# A Minibinder Against a Bacillales Nucleotidase

An arginine projects from a helix of this Bacillales nucleotidase, beside a strand whose backbone is open to pairing. A 64-residue minibinder lies against both. All structures and binding effects described here are inferred by computation, not observed in experiments.

Target sequence: MHIGVDLDNTILDATSAHLHYYNKASGLSLTPDDVNDFYLYRLYGWAEAERDAIYNKYGHDIHWNSSPLPMAVEILQQLFKQHQISIITARPLLFRDVTIEWLKLHKINYHNITLTENKLQECMISKVDVLIDDGPHYAEEFALVNKPVILYDQPYNLSVTNDFVYRASNWIEVKKQIEYLESKLNLINKK

Starting binder: MDIVLKPLSRLTAEEREAAAQDGLYTLTITGGSVDPNATPIVRLRRNDDDSEEARRRRRRSRRF

Folding the sequences together gives this model.
């Protein structure tokens, strides 16, 4: 299959990395237990201009110091042997180089990386069979056009339910959902 | 059609600047993840809707 995969809070722990620098910048002491919004800057009460200034200032160090989620690297290396892996991220182009160097540092295997603000359009153009992502709005958007998403569990996406949304709470479950979807796709193609 | 497809080392200064502008382009880099000596191939595609309103909408959707 062709697998699209997100970075932030899917392959890596973006929440902890951003909280560290955003607390330093704001003087707040938010913890992961406080995070209930996909749009982290809203928890700090920032307008979009304040968000952009802070994220642009610290974003390199945030992204560089982010840690992979448990088993993400190992399972991506296994999936790379059997599937086409496209990393699809909404990170700004400003952070292209640190993103690529981070992937190299952690020995994450992929065929290509796309930085885009329109994941559905890119997945349609590139013929991605399934997207792995934590974004509740991506899961809902893809479901409207009958495209499957493996939704990586996060506090802000727990209410999302749809026939095209396949939930996973860890990378072992991601791999099981990939195996299920591949089997399902093979049965459809035989009919 | 605003599609550029060439080795990363062959991007012009204008193309590199375009790749740094949020909301105008989609950037795909192919190759280089397994073989550090391979020259990556870049696709730079202009987004379908680059109006000021569309750029504002995309900025509002910026995660961080």
């Amino acid at each position: 299959m062709h697998i699209g995969v997100d970075l932030d809070n899917t392959i890596l722990d973006a929440t902890s990395a951003h909280l560290h620098y955003y607390n330093k910048a704001s003087g707040l002491s938010l913890t992961p237990d406080d995070v209930n919004d996909f749009y982290l800057y809203r928890l700090y009460g920032w307008a979009e201009a304040e968000r952009d200034a802070i994220y642009n200032k610290y974003g390199h160090d945030i992204h560089w110091n982010s840690s992979p989620l448990p088993m993400a690297v190992e399972i991506l290396q296994q999936l790379f042997k059997q599937h086409q892996i496209s990393i699809i991220t909404a990170r700004p182009l400003l952070f292209r180089d640190v993103t690529i160097e981070w992937l190299k540092l952690h020995k994450i295997n992929y065929h290509n990386i796309t930085l885009t603000e329109n994941k559905l359009q890119e997945c349609m153009i590139s013929k991605v069979d399934v997207l792995i992502d934590d974004g509740p709005h991506y899961a809902e958007e893809f479901a409207l056009v009958n495209k499957p998403v493996i939704l990586y569990d996060q506090p802000y996406n727990l209410s999302v339910t749809n026939d095209f949304v396949y939930r996973a709470s860890n990378w072992i479950e991601v791999k099981k959902q990939i195996e299920y979807l591949e089997s399902k796709l093979n049965l459809i193609n035989k009919k | 059609m605003d599609i550029v497809l060439k080795p990363l080392s062959r991007l012009t200064a204008e193309e590199r600047e375009a790749a740094a502008q949020d909301g105008l382009y989609t950037l795909t880099i192919t190759g280089g993840s397994v073989d550090p000596n391979a020259t990556p191939i870049v696709r730079l595609r202009r987004n379908d809707d680059d109006s000021e309103e569309a750029r504002r909408r995309r900025r509002r959707s910026r995660r961080f």

That arginine is target Arg96. Binder Leu27 and Ile29 rest against it while their backbones pair with target Leu115 and Ile113. The binder's arginine-rich tail reaches a second region, around target Asp8, Phe38 and Asp134. Each mutant is built on the current lead, initially the starting binder, and compared with it.

## T30E/S33G/R45Y

T30E/S33G/R45Y is computed to be unfavorable. Binder Arg45 forms a salt bridge with target Glu122, which tyrosine reduces to a hydrogen bond. Gly33 keeps a backbone link to target Tyr110 but loses serine's packing. These losses may outweigh the new hydrogen bond from Glu30 to target Asn112.

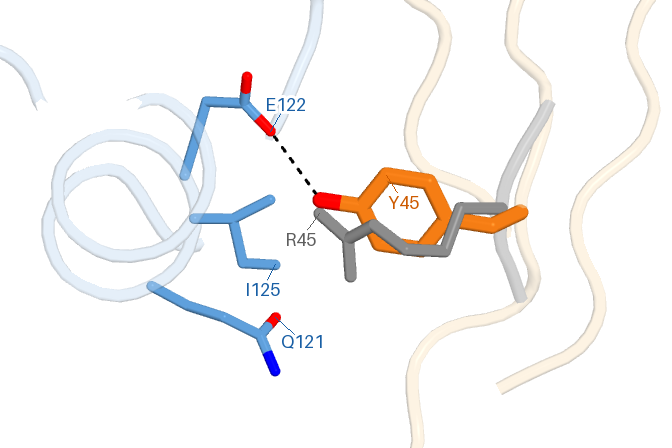
R45Y near target Gln121, Glu122 and Ile125, with the old side chain gray, the new one orange and target residues blue. Throughout, dashed lines are the polar contacts of just the one model drawn; the text counts only contacts that most of the models share.

## A19S/S33D/R59Y

The combination A19S/S33D/R59Y is expected to hurt. Binder Ser19 gains a hydrogen bond to target Arg96, Tyr59 adds contacts with target Glu48 and Asp52, and Asp33 preserves serine's interactions. The contacts do not explain the decline, though removing positive charge beside acidic residues could contribute.

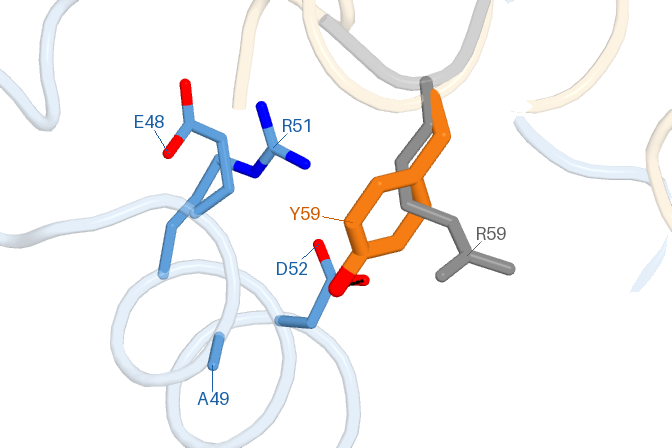
R59Y with target Glu48, Ala49, Arg51 and Asp52.

## L24R/T39I/S61A

L24R/T39I/S61A leaves predicted binding essentially unchanged, and is not retained. Binder positions 24 and 39 make no lasting contact with the target, while position 61 only grazes target Tyr39 as either serine or alanine.

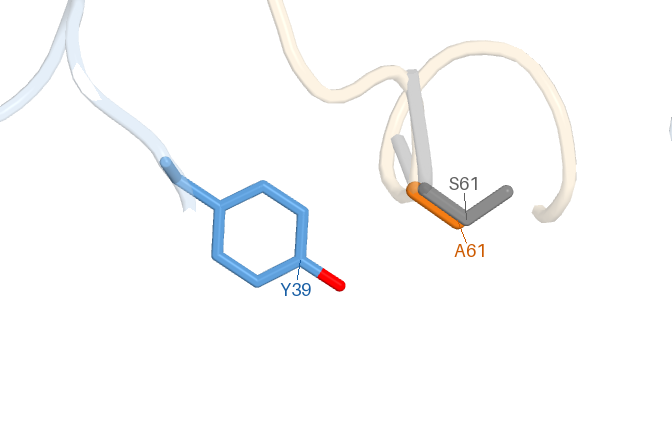
S61A beside target Tyr39.

## Q21M/G31Y/R62F/R63F

Together, Q21M/G31Y/R62F/R63F are computed to be unfavorable. Binder Arg63 forms a salt bridge with target Asp134 and hydrogen bonds to Tyr156 and the Asp8 backbone; phenylalanine keeps only the contact with target Phe38. Binder Phe62 gains packing and Tyr31 meets target Tyr110, but Ser33 loses its hold on that residue. Met21 stays clear of the interface. Lost polar contacts in either region could be responsible.

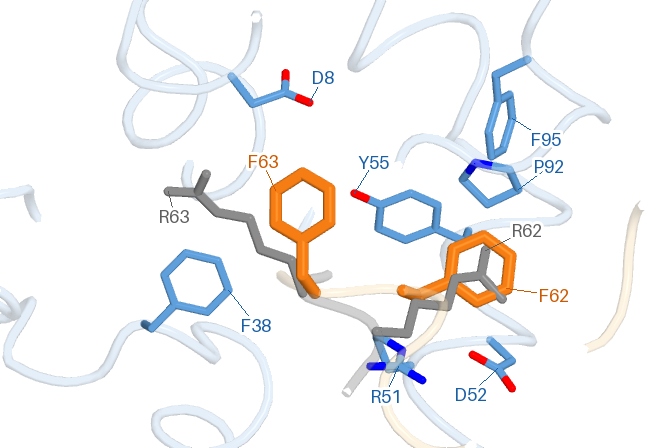
R62F and R63F among target residues including Asp8, Phe38, Arg51, Tyr55 and Pro92.

## L8G/L11M/L24R/A38E

L8G/L11M/L24R/A38E is expected to help, and becomes the current lead. None of these positions touches the target consistently, before or after. Elsewhere, binder Ile29 gains packing against target Ile100 and Ile113, and Val34 reaches target Asn109. The benefit may be indirect, through the way the binder strand settles.

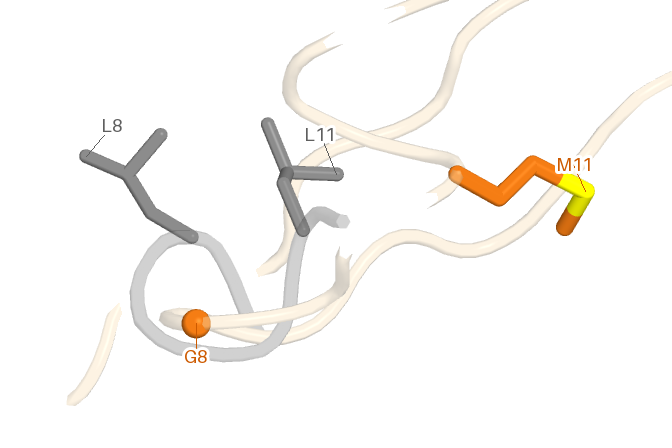
L8G and L11M, with the old binder laid onto the new pose and no target residue close enough to draw.

## T28F/I29W/R62W/R63M

T28F/I29W/R62W/R63M is computed to be strongly unfavorable. The pose shifts: binder Trp29 pairs its backbone with target Leu115 instead of Ile113, Phe28 loses threonine's hydrogen bond to target Thr114, and Thr26 leaves target Thr116. Bulky side chains may have pushed the strand out of register. In the tail, Trp62 and Met63 also give up salt bridges to target Glu117 and Asp134, respectively.

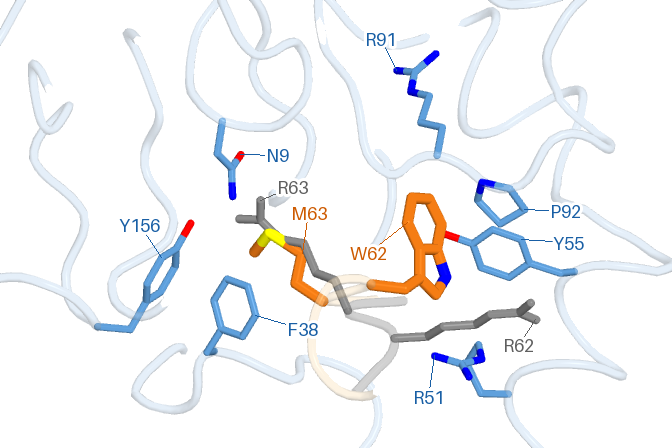
R62W and R63M near target Phe38, Tyr55, Arg91, Pro92 and Tyr156.

## A19E/I29V/R60S/F64Y

Little change is computed for A19E/I29V/R60S/F64Y, so the current lead stands. Binder Val29 no longer reaches target Arg96 but preserves the strand pairing and the packing with target Ile100 and Ile113. Glu19 adds contact with target Leu94, and Ser60 hydrogen-bonds to target Glu48. Like phenylalanine, binder Tyr64 nestles against target Asp8, His18 and Tyr55.

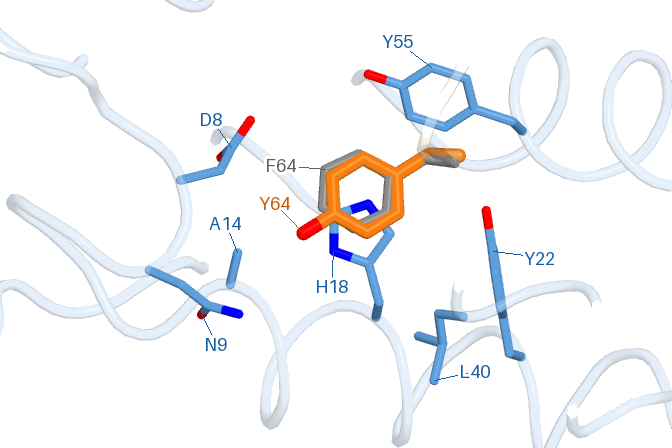
F64Y amid target residues including Asp8, His18, Tyr22, Leu40 and Tyr55.

## S33E/V34Y/R58L/R63W

S33E/V34Y/R58L/R63W is expected to hurt. Binder Glu33 exchanges serine's contacts with target Tyr110 for a salt bridge to target Lys104, while Tyr34 spreads onto target Tyr110 and His111. Leu58 and Trp63 forfeit salt bridges to target Glu117 and Asp134. The added aromatic packing apparently fails to compensate, although no single substitution can be blamed.

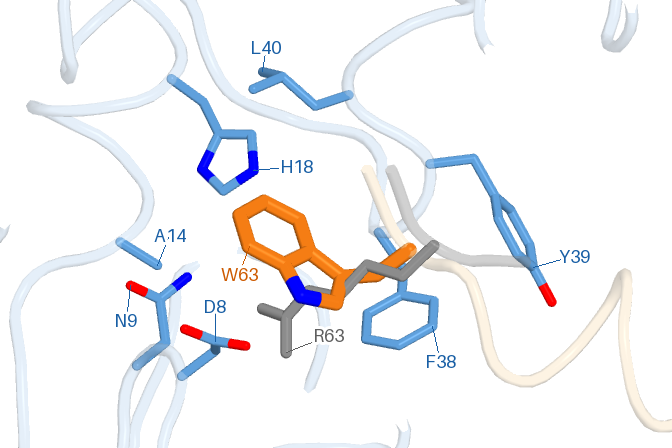
R63W with target Asp8, Ala14, His18, Phe38 and Leu40.

## V34T/R58N/R63F

V34T/R58N/R63F is computed to be about neutral and is set aside. Binder Thr34 keeps valine's contacts. Asn58 and Phe63 lose the same salt bridges as in the previous mutant, but here the phenylalanine lies against a broad patch including target Ala14, His18, Phe38 and Leu40. Nonpolar packing may therefore substitute for Arg63's polar network, so losing that network need not explain the earlier declines.

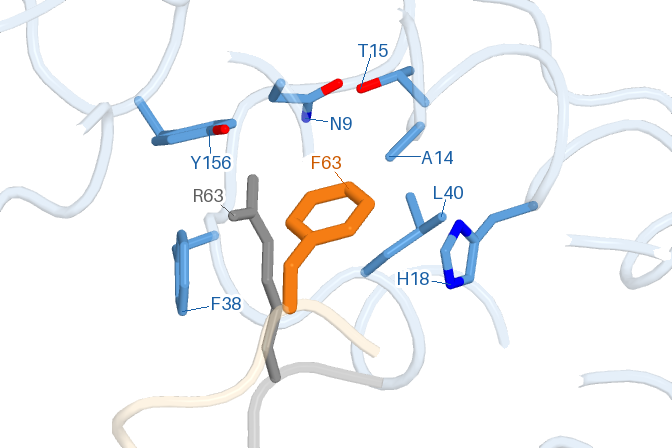
R63F near target Ala14, Thr15, His18, Phe38, Leu40 and Tyr156.

## T26D/L27F/R59P

The computed effect of T26D/L27F/R59P is unfavorable. Binder Asp26 still hydrogen-bonds to target Thr116 but brings negative charge close to target Glu122. Phe27 reproduces leucine's contacts. Pro59 loses the backbone hydrogen bond to target Arg51, and neighboring tail contacts rearrange. Charge repulsion and a proline-distorted helix are both plausible causes.

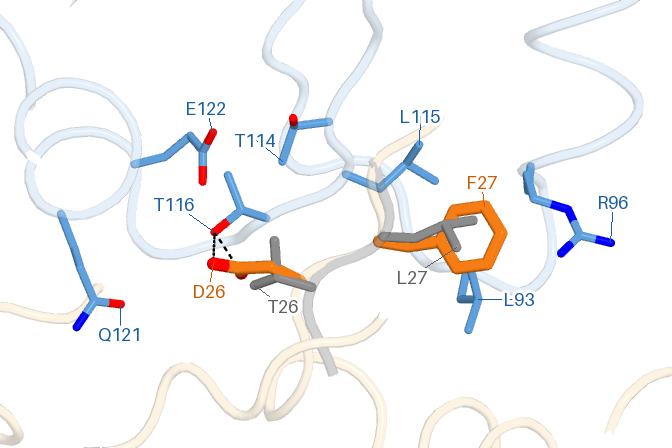
T26D and L27F near target Leu93, Arg96, Leu115, Thr116 and Glu122.

## R16Q/T30Y/V34E

R16Q/T30Y/V34E is expected neither to help nor to hurt, and the current lead remains. Binder Gln16 removes a positive charge near target Arg96, and Tyr30 maintains contact with target Asn112. Glu34 still touches target Phe80 but releases Asn109. Small gains and losses may cancel.

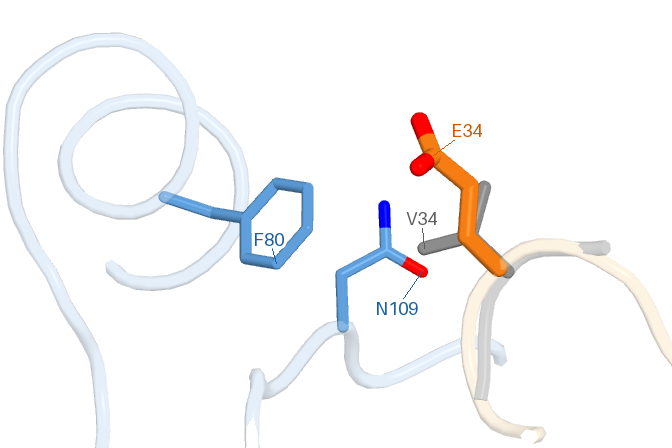
V34E beside target Phe80 and Asn109.

## M11L/T30S/E38A

M11L/T30S/E38A, which restores two starting residues, is computed to be unfavorable. Binder Ser30 lacks threonine's methyl group and only brushes target Asn112. Leu11 gains contact with target Arg96, and position 38 remains away from the target. Either the thinner packing or the reversal of earlier substitutions could account for the result.

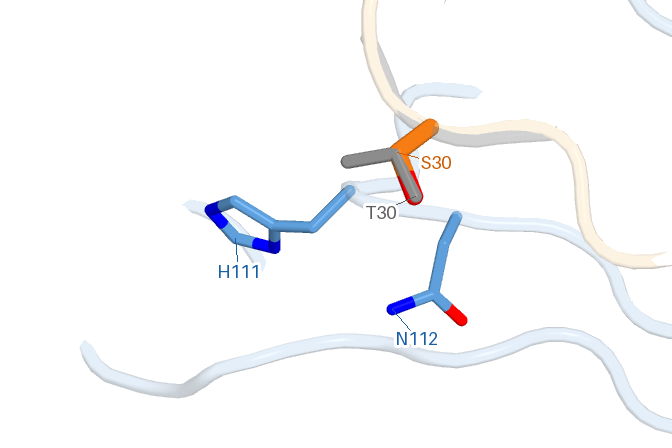
T30S near target His111 and Asn112.

## P7G/V34I/S61A

P7G/V34I/S61A is expected to help greatly and takes over as the current lead. Binder Ile34 meets the same target residues as valine, Phe80 and Asn109, and Ala61 remains marginal. Gly7 makes no stable contact itself, but the backbones of binder Gly8 and Ser9 now hydrogen-bond to target Arg96, with Met11 lying against it. Replacing a rigid proline may let this loop close around the arginine, although the substitution is not tested alone.

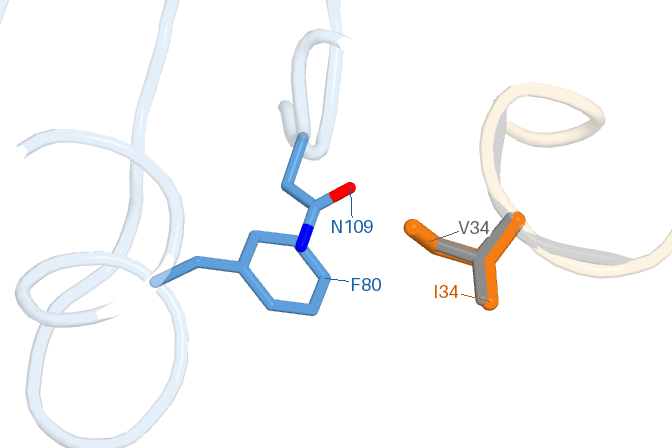
V34I with target Phe80 and Asn109.

## S9P/D22P/R56E

S9P/D22P/R56E is computed to be favorable and is carried forward. Binder Pro9 keeps the backbone hydrogen bond to target Arg96 and may stiffen the loop. Pro22 removes a negative charge near target Glu117, plausibly easing repulsion. Glu56 has no persistent target partner. Nearby tail contacts reshuffle, with binder Arg57 reaching target Asn118 and Arg58 losing its salt bridge.

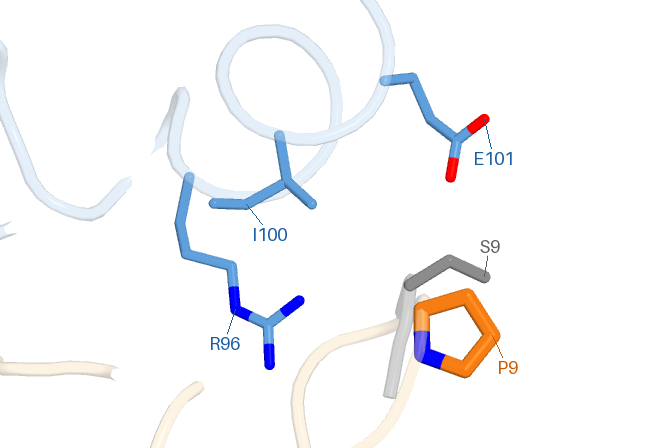
S9P near target Arg96, Ile100 and Glu101.

## E17A/S33N/I34P

For E17A/S33N/I34P, no appreciable change is computed, and the mutant is not kept. Binder Asn33 retains the contacts with target Tyr110 and adds a hydrogen bond to the target Ile108 backbone. Pro34 touches the same residues as isoleucine, while position 17 lies outside the interface.

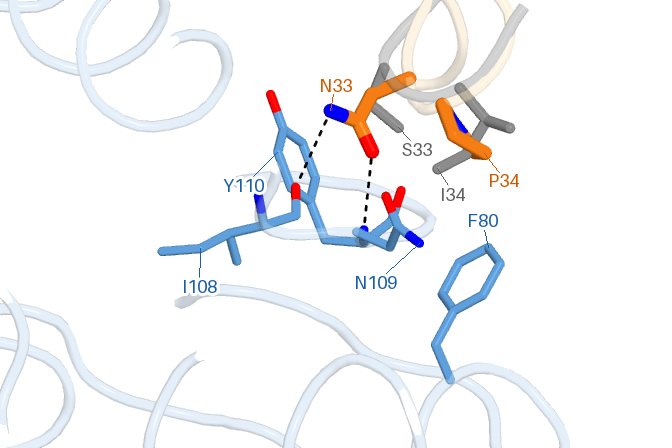
S33N and I34P with target Phe80, Ile108, Asn109 and Tyr110.

## The final design

The best design comes from the S9P/D22P/R56E mutant and also carries L8G/L11M/L24R/A38E and P7G/V34I/S61A. It is predicted to bind far better than the starting binder, with a confidently modelled interface.

Final binder: MDIVLKGGPRMTAEEREAAAQPGRYTLTITGGSIDPNETPIVRLRRNDDDSEEARERRRRARRF

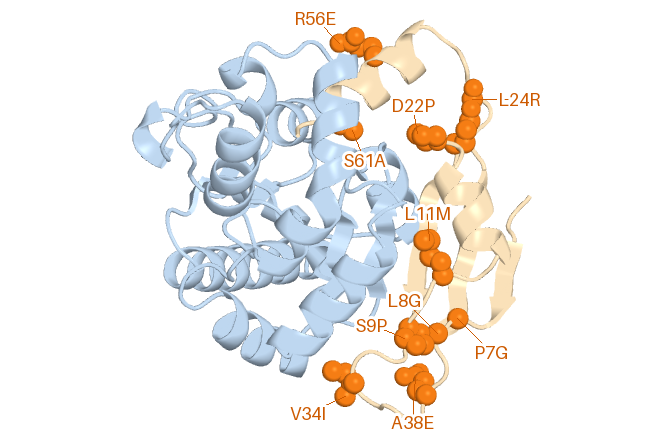
The final complex, with the target pale blue, the binder pale orange and side chains that differ from the start as orange spheres.

## What the target asks of a binder

The predictions favor a binder strand, positions 26 to 31, paired in register with target His111 to Leu115. Threonines at 26 and 28 supply hydrogen bonds, a hydrophobic residue at 27 covers target Leu93 and Arg96, and isoleucine or valine at 29 meets target Ile100 and Ile113. They also favor a loop at binder positions 8 to 11 that offers backbone oxygens to target Arg96.

Serine or asparagine suits binder position 33, against target Tyr110, while 34 tolerates several small or medium side chains. The preferred designs keep binder Arg45 opposite target Glu122, Arg59 and Arg62 near target Glu48 and Glu117, and an aromatic residue at 64. Position 63 accepts arginine or, in one setting, phenylalanine.

The features to avoid, inferred from grouped substitutions, are bulky aromatics at binder positions 28 and 29, negative charge near target Glu117 or Glu122, and replacement of the arginines at binder positions 59 and 62. Extra contacts alone do not ensure better predicted binding, and positions that never touch the target still deserve attention.